The target, a TrmB family transcriptional regulator from Methanobrevibacter: MANITDEKIIESLRLFGLTRYEALAYYNLNSMVEAKAIEISEKSEIPRTKIYSVLRRLDEKGFIETEKGHPHIYRPISPSLIFKEEKNKLINQLNAAEMELTYNHENQIAKTQAPMWLIRGEEKIINKEIEIIKKAQKTINMRIGFLYKNELEPLKNALNNEVRNNIEVNILVSNDLYENNKKLDIEKIFNNEKIRIYKADIPSVKMMIRDGKEMLHIYSKFKEKYIPVKNTSIGMWNQYEDICENYDKRFYKSMEKSKNRKSKMKNNKNSKKLNNLN

The starting design, a 93-residue minibinder: MLRIPGADDEDIEMVEVALERFERRHPGERLPRDFDLDDPDDRRILAMALFDLIVEDIIAAMYQDREGNERLEENLERLENLGILISDRRRRR

Folding the sequences together gives this model.
């Protein structure tokens, strides 16, 4: 009877697709230099009528090496090699399962719910923004024409966390951006090399698109330029692929237009500098 | 002829305007005129046609700072009644 530590080792080996008898055989064989089938059967308490099929399956699974003879001699493949390979297989299987379940979950939501959701109130809208950012698998594309009071820090924290997880983040930001009635230094605020920021003359609206599959548009009335009126904020949220793809294309077109203007301005400056040196 | 069972005349007028604007912006694309609001695919098509119209109307009302809040709220309510839009509601009865 295995002790508590032994049983945890056996359970771990079973995660790699071994039966209990196969796990016991491999476990006990690692306490031997090499062994005959009968020796493994006795040490592992596996019936003699089953030991040969257990060892054959272990060999087929790559856990042991069989030296053919009369009798056969069995040797374990190193646990360090086995665990490295089997951990990678398990991780790949888990990642594939996660991708498929996530895809099915999002499709079921689209089938069973009305297509658009209206969200009212600054606090609910900010919470929804953060929720959407946290779900990103590939990209977050944002248009920021204004900010709510005290929105900037939670937004930055969420985006920086996603960038650390290799999510592509692109932001089109208004040339003039304010928080708490103070003009922000856009280059300092979003100064993260992995966040691509482009300035544009855009309306005082907000938009975000996650993975080309989920979109939130945010509107508010303004008492003064850049000061949203309380209780007039509307968020329109949807997961229609056709709508999200259309707006994603428009976003990338606007980003490329801004990028090309920067490139043209930089080249003109360099050309002027070279001419002046002559 | 535009047909949407369960829609009133004002709902039909709003949808007609949306379909006309969508088709002008997307020449060669033709949308159906016979919708079943219990069919999720028909709701998706209506949402697609209505989305840019709704966005434009919201922006115009907010930028013009008119007392368009009542008209905006009426249009949002019409979309809710058609099942195209879901909102946080204060109460259900």
């Amino acid at each position: 009877m295995a002790n508590i530590t032994d049983e945890k080792i056996i359970e771990s080996l079973r995660l790699f697709g071994l039966t209990r008898y196969e796990a016991l055989a491999y476990y006990n064989l690692n306490s031997m230099v090499e062994a005959k089938a009968i020796e493994i059967s006795e040490k592992s308490e596996i019936p003699r009528t089953k030991i040969y099929s257990v060892l054959r399956r272990l060999d087929e699974k790559g856990f042991i090496e069989t030296e053919k003879g009369h009798p056969h001699i069995y040797r374990p493949i190193s646990p360090s090699l086995i665990f490295k390979e089997e951990k990678n297989k398990l991780i790949n299987q888990l990642n594939a399962a996660e991708m498929e379940l996530t895809y099915n979950h999002e499709n079921q939501i689209a089938k069973t719910q009305a297509p658009m959701w209206l969200i009212r109130g600054e606090e609910k809208i900010i919470n929804k923004e953060i929720e959407i950012i946290k779900k990103a698998q590939k990209t977050i594309n944002m248009r920021i024409g204004f900010l709510y009071k005290n929105e900037l820090e939670p937004l930055k924290n969420a985006l920086n966390n996603e960038v650390r997880n290799n999510i592509e983040v692109n932001i089109l930001v208004s040339n003039d951006l304010y928080e708490n009635n103070k003009k922000l230094d856009i280059e300092k605020i979003f100064n993260n090399e992995k966040i691509r920021i482009y300035k544009a003359d855009i309306p005082s609206v907000k938009m975000m698109i996650r993975d080309g599959k989920e979109m939130l548009h945010i509107y508010s009335k303004f008492k003064e330029k850049y000061i949203p009126v309380k209780n007039t904020s509307i968020g329109m949220w949807n997961q229609y692929e056709d709508i999200c793809e259309n707006y994603d294309k428009r976003f990338y077109k606007s980003m490329e237009k801004s990028k090309n203007r920067k490139s043209k301005m930089k080249n003109n400056k360099n050309s002027k500098k070279l001419n002046n040196l002559n | 002829m535009l047909r949407i069972p369960g829609a009133d005349d004002e709902d039909i007028e709003m949808v007609e305007v949306a379909l006309e604007r969508f088709e002008r912006r997307h020449p060669g694309e033709r949308l159906p005129r016979d919708f079943d609001l219990d069919d999720p695919d028909d709701r998706r098509i209506l949402a697609m046609a209505l989305f840019d119209l709704i966005v434009e109307d919201i922006i115009a009302a907010m930028y013009q700072d008119r007392e368009g809040n009542e008209r905006l709220e009426e249009n949002l309510e019409r979309l809710e009644n058609l099942g195209i839009l879901i909102s946080d509601r204060r109460r259900r009865r």

Residues written like M116 belong to the target, while binder residues go by position. The binder's second helix lies across a largely nonpolar surface that includes M116, Y219, M236, Y240, I243 and Y247. A short binder strand pairs with the target strand running from M116 to L118.

All structures and binding outcomes here are computed, not measured. Each variant starts from the best design so far, and only improvements carry forward.

## Variant 1: positions 43 and 51

Q: After R to M at position 43 and F to M at position 51, how does predicted binding compare with the start?

A: It is comparable. Position 43 only grazes the target either way. At 51, phenylalanine fills a pocket including M116, M236, I243 and Y247, while methionine rests only against M236, a retreat with surprisingly little effect.

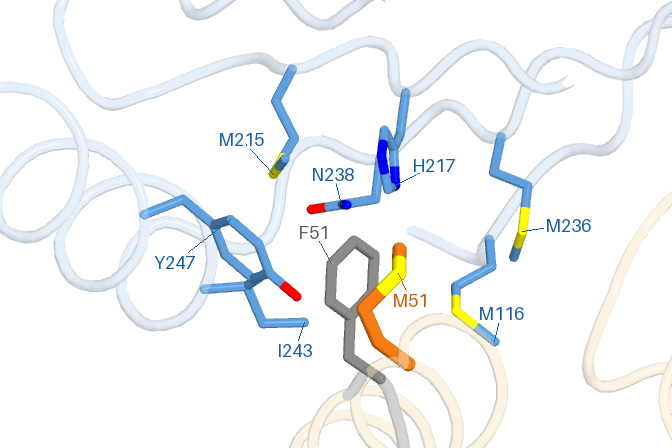
F to M at position 51 near M236 and Y247, with the old side chain gray, the new one orange and target residues blue. Each close-up shows one of several predicted models, with close polar atoms joined by dashes; the text goes by what most predictions agree on, which may be fewer bonds.

## Variant 2: positions 51 and 52

Q: Do F to H at position 51 and D to G at position 52 strengthen predicted binding?

A: Yes, and both carry forward. Histidine keeps a ring against M116, I243 and Y247, while glycine gives up a hydrogen bond to Y247 and a salt bridge with R250. New packing elsewhere, on I234 and L118, may compensate.

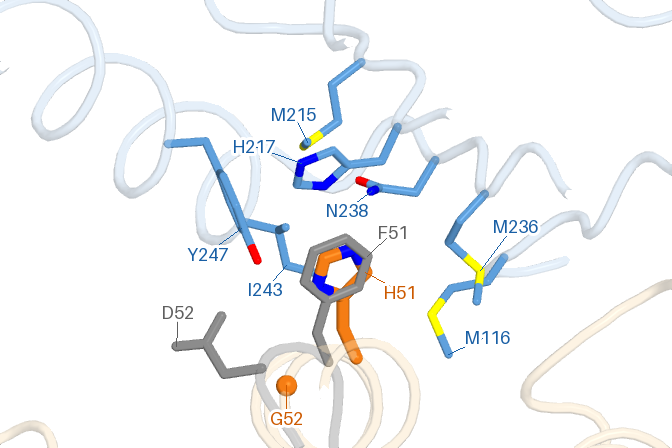
F to H at position 51 and D to G at position 52, near M116, I243 and Y247.

## Variant 3: positions 73 and 88

Q: True or false: E to R at position 73 with D to I at position 88 loosens predicted binding.

A: True, by a wide margin. The original acids pair with R120 and K124, so losing complementary charges is a plausible cause. The variant's placement is too uncertain to interpret.

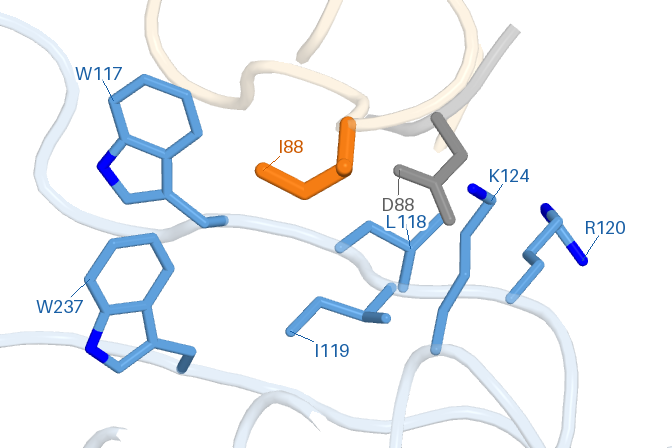
D to I at position 88, near L118, R120 and K124.

## Variant 4: positions 69 and 85

Q: Is N to T at position 69 with L to F at position 85 a neutral change?

A: No, it is predicted to be detrimental. Position 69 stays peripheral. On the binder strand, phenylalanine meets M116, L118 and M236 as leucine does, but the binder shifts and loses contacts with Y240, S220 and K221, perhaps to accommodate the ring.

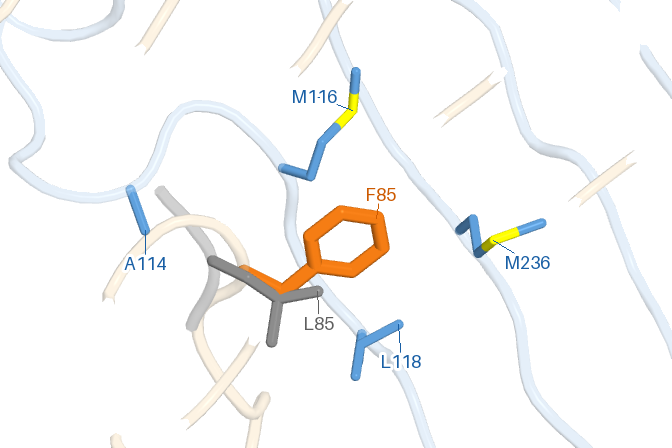
L to F at position 85, near M116, L118 and M236.

## Variant 5: position 86

Q: Does I to V at position 86 make a tighter or looser predicted binder?

A: Neither. Both branched side chains suit a strand, and valine preserves the packing on W117 and the backbone hydrogen bonds to M116 and L118.

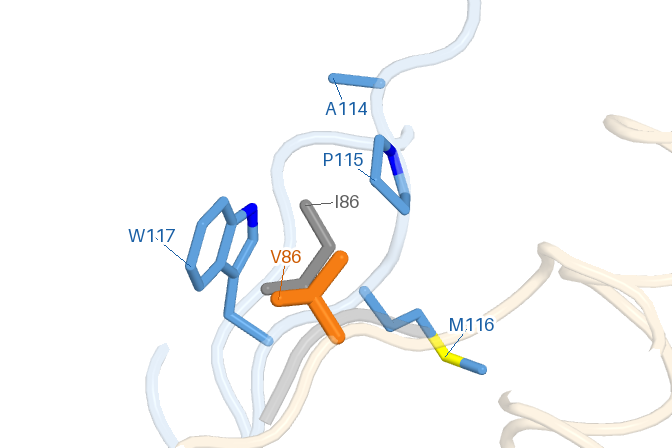
I to V at position 86, near M116 and W117.

## Variant 6: positions 62 and 86

Q: Following M to A at position 62 and I to V at position 86, how does the binder compare?

A: It is predicted to bind better, and both edits stay. Alanine sheds most of methionine's packing around Y219, valine adds P115, and the second helix resettles against M215, H217 and M236. Since valine alone is neutral, the gain probably needs the alanine.

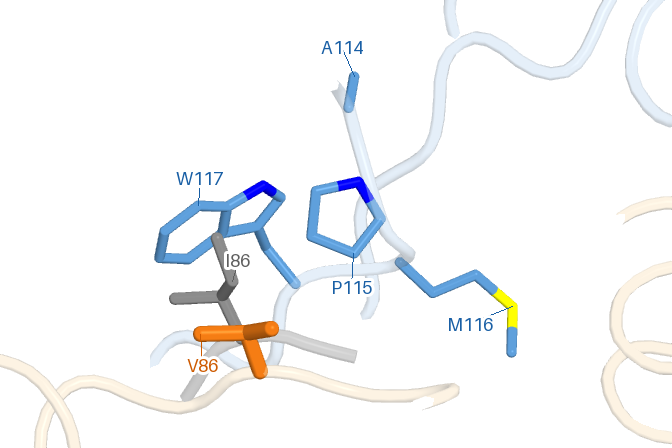
I to V at position 86, near P115 and W117.

## Variant 7: positions 51 and 91

Q: Do H to G at position 51 and R to Y at position 91 strengthen the modelled hold?

A: No, it gets far weaker. Glycine all but vacates the pocket and may destabilize the helix. In the binder's tail, tyrosine trades packing on W117 for a hydrogen bond to K128. Either edit could contribute.

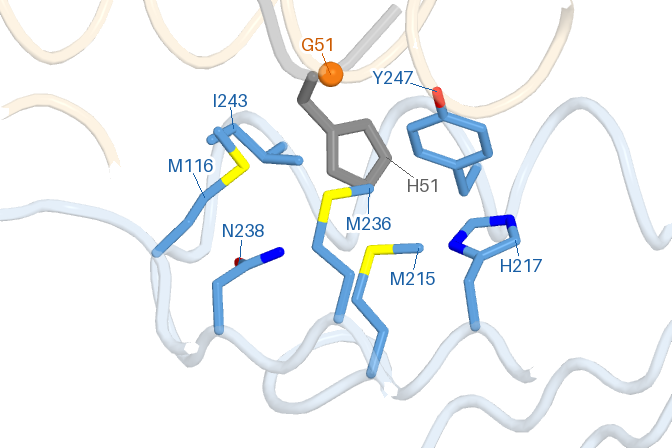
H to G at position 51, near M116, M236 and Y247.

## Variant 8: positions 51 and 84

Q: True or false: H to N at position 51 with I to T at position 84 weakens predicted binding.

A: True. Asparagine hydrogen-bonds to N238 and Y247 but leaves M215 and M236. The binder shifts, position 84 loses its backbone bond to M116, and position 85 lifts off the target strand. These losses apparently outweigh the new polar contacts.

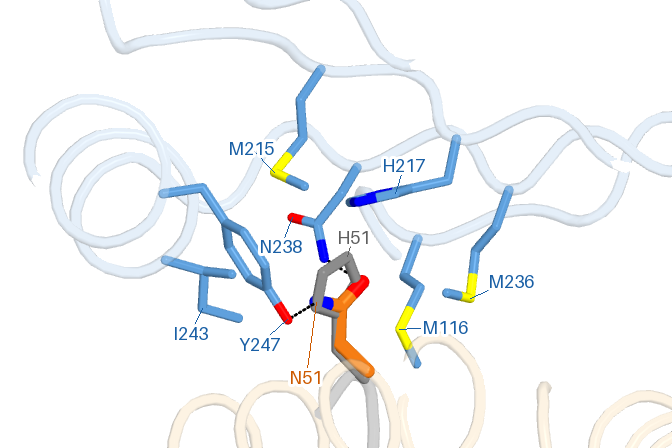
H to N at position 51, near N238 and Y247.

## Variant 9: positions 48 and 58

Q: Is M to F at position 48 with I to M at position 58 neutral?

A: No, it is predicted to help, and both edits are kept. Phenylalanine extends the packing on I243 to D242 and N246, while methionine retains Y219 and drops V205. Broader coverage by the helix may explain the pair's gain.

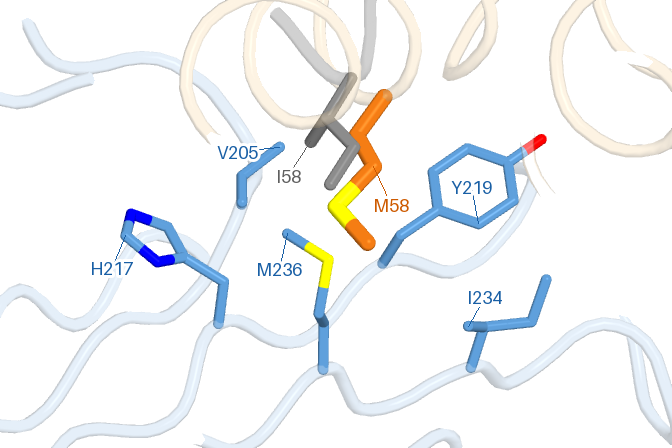
I to M at position 58, near V205 and Y219.

## Variant 10: positions 44 and 62

Q: With R to Q at position 44 and A to L at position 62, is predicted binding tighter or looser?

A: Neither. Glutamine stays on Y240 and adds a hydrogen bond to D242. Leucine adds packing on S204, V205 and Y219 but loses alanine's backbone bond to F222. The changes may cancel.

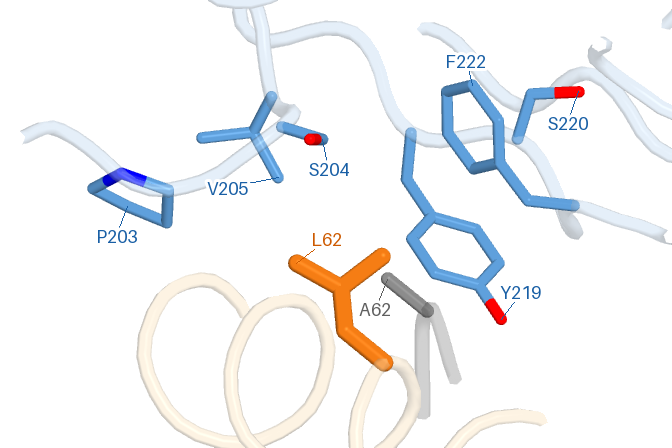
A to L at position 62, near V205, Y219 and F222.

## Variant 11: position 48

Q: After F to H at position 48, how does the binder compare with the best design so far?

A: It is expected to bind comparably. Histidine loses D242 but still lies against I243 and N246, suggesting that a polar ring also suits this partly polar patch.

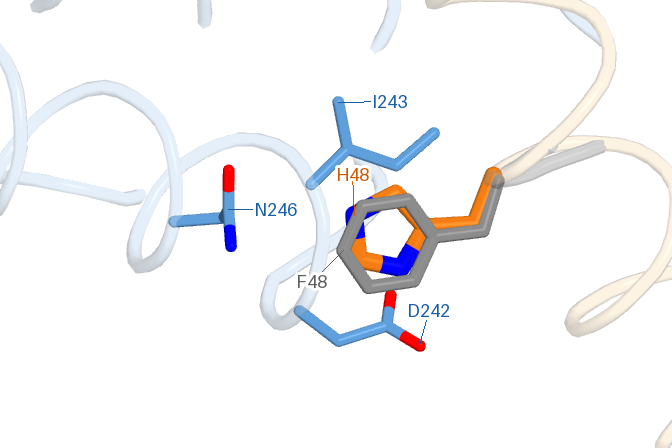
F to H at position 48, near D242, I243 and N246.

## Variant 12: positions 44 and 90

Q: Do R to Q at position 44 and R to K at position 90 strengthen predicted binding?

A: No, it weakens. Position 44 rests on Y240 either way, and position 90 goes from no lasting contact to brushing K124. The contacts do not explain the decline.

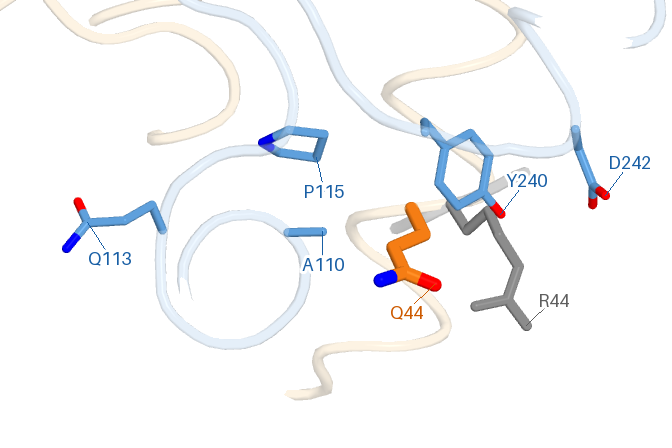
R to Q at position 44, near Y240 and D242.

## Variant 13: positions 72 and 88

Q: True or false: L to A at position 72 with D to N at position 88 lowers computed affinity.

A: True, and sharply. Alanine removes leucine's packing on Y219 from the third helix. Asparagine touches W117 but lacks aspartate's backbone bond to L118 and its negative charge near K124. Losses at either position could matter.

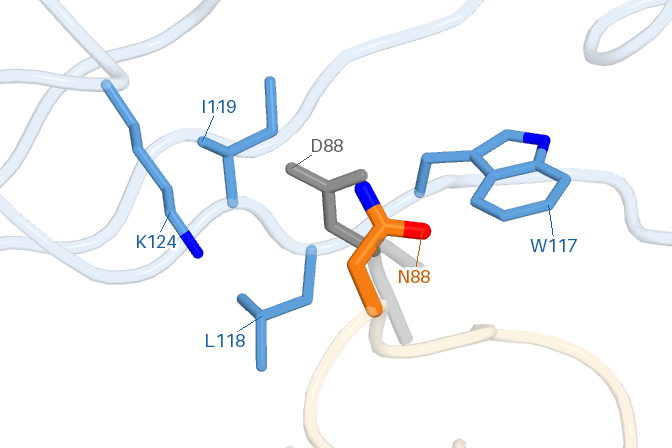
D to N at position 88, near W117, L118 and K124.

## Variant 14: positions 43 and 47

Q: Is R to G at position 43 with A to R at position 47 neutral?

A: Yes, in the prediction. Glycine forfeits only a faint touch on T112. The new arginine adds a hydrogen bond to Y240, but position 44 leaves that ring, possibly an even trade.

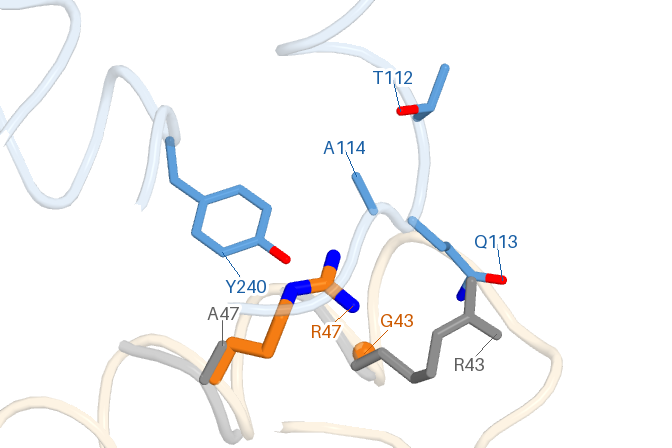
A to R at position 47 and R to G at position 43, near T112 and Y240.

## Variant 15: position 69

Q: Does N to E at position 69 give a tighter or looser predicted binder?

A: Tighter, and the edit stays. Asparagine lies against K221, whereas glutamate merely skims Y219, so the benefit looks indirect. The salt bridge with R120 passes from position 73 to 80, and position 85 gains packing on M236.

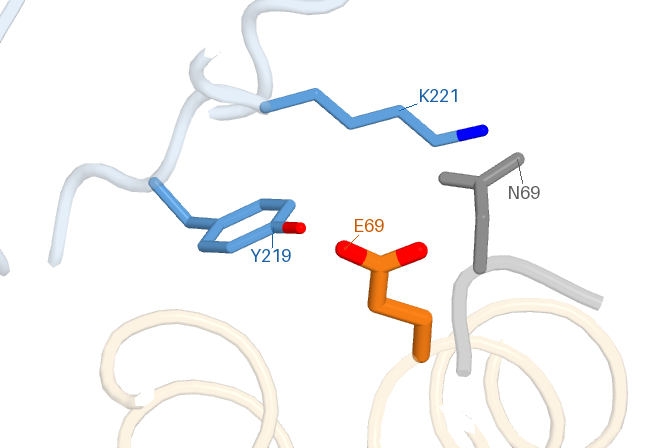
N to E at position 69, near Y219 and K221.

## What the predictions favor

Variant 15 is the best overall, with a confidently modelled interface and predicted binding far better than the start: MLRIPGADDEDIEMVEVALERFERRHPGERLPRDFDLDDPDDRRILAFALHGLIVEDMIAAAYQDREGEERLEENLERLENLGILVSDRRRRR

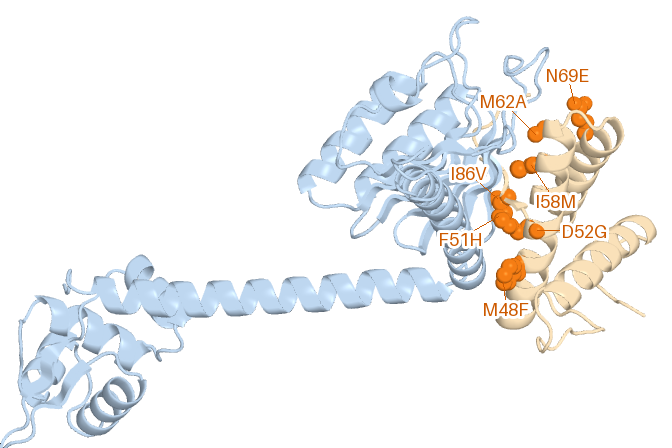
The final complex, with the target pale blue, the binder pale orange and side chains that differ from the start as orange spheres.

The predictions favor a helix that covers the target's nonpolar face. That means a ring, F or H, at position 48 against I243 and N246, a pocket-filling residue such as H at 51, and nonpolar side chains at 54, 55 and 58, with L at 72 joining them on Y219. Position 62 needs no bulk.

They also favor a strand paired with M116 and L118, carrying L at 85 and V at 86. Around it, acids at 73, 80 and 88 meet K221, R120 and K124, and E is preferred to N at 69.

The warnings come from paired edits, so they are less certain: avoid shrinking position 51 to G or N, trimming 72, disturbing 84 and 85, or removing the acid at 88.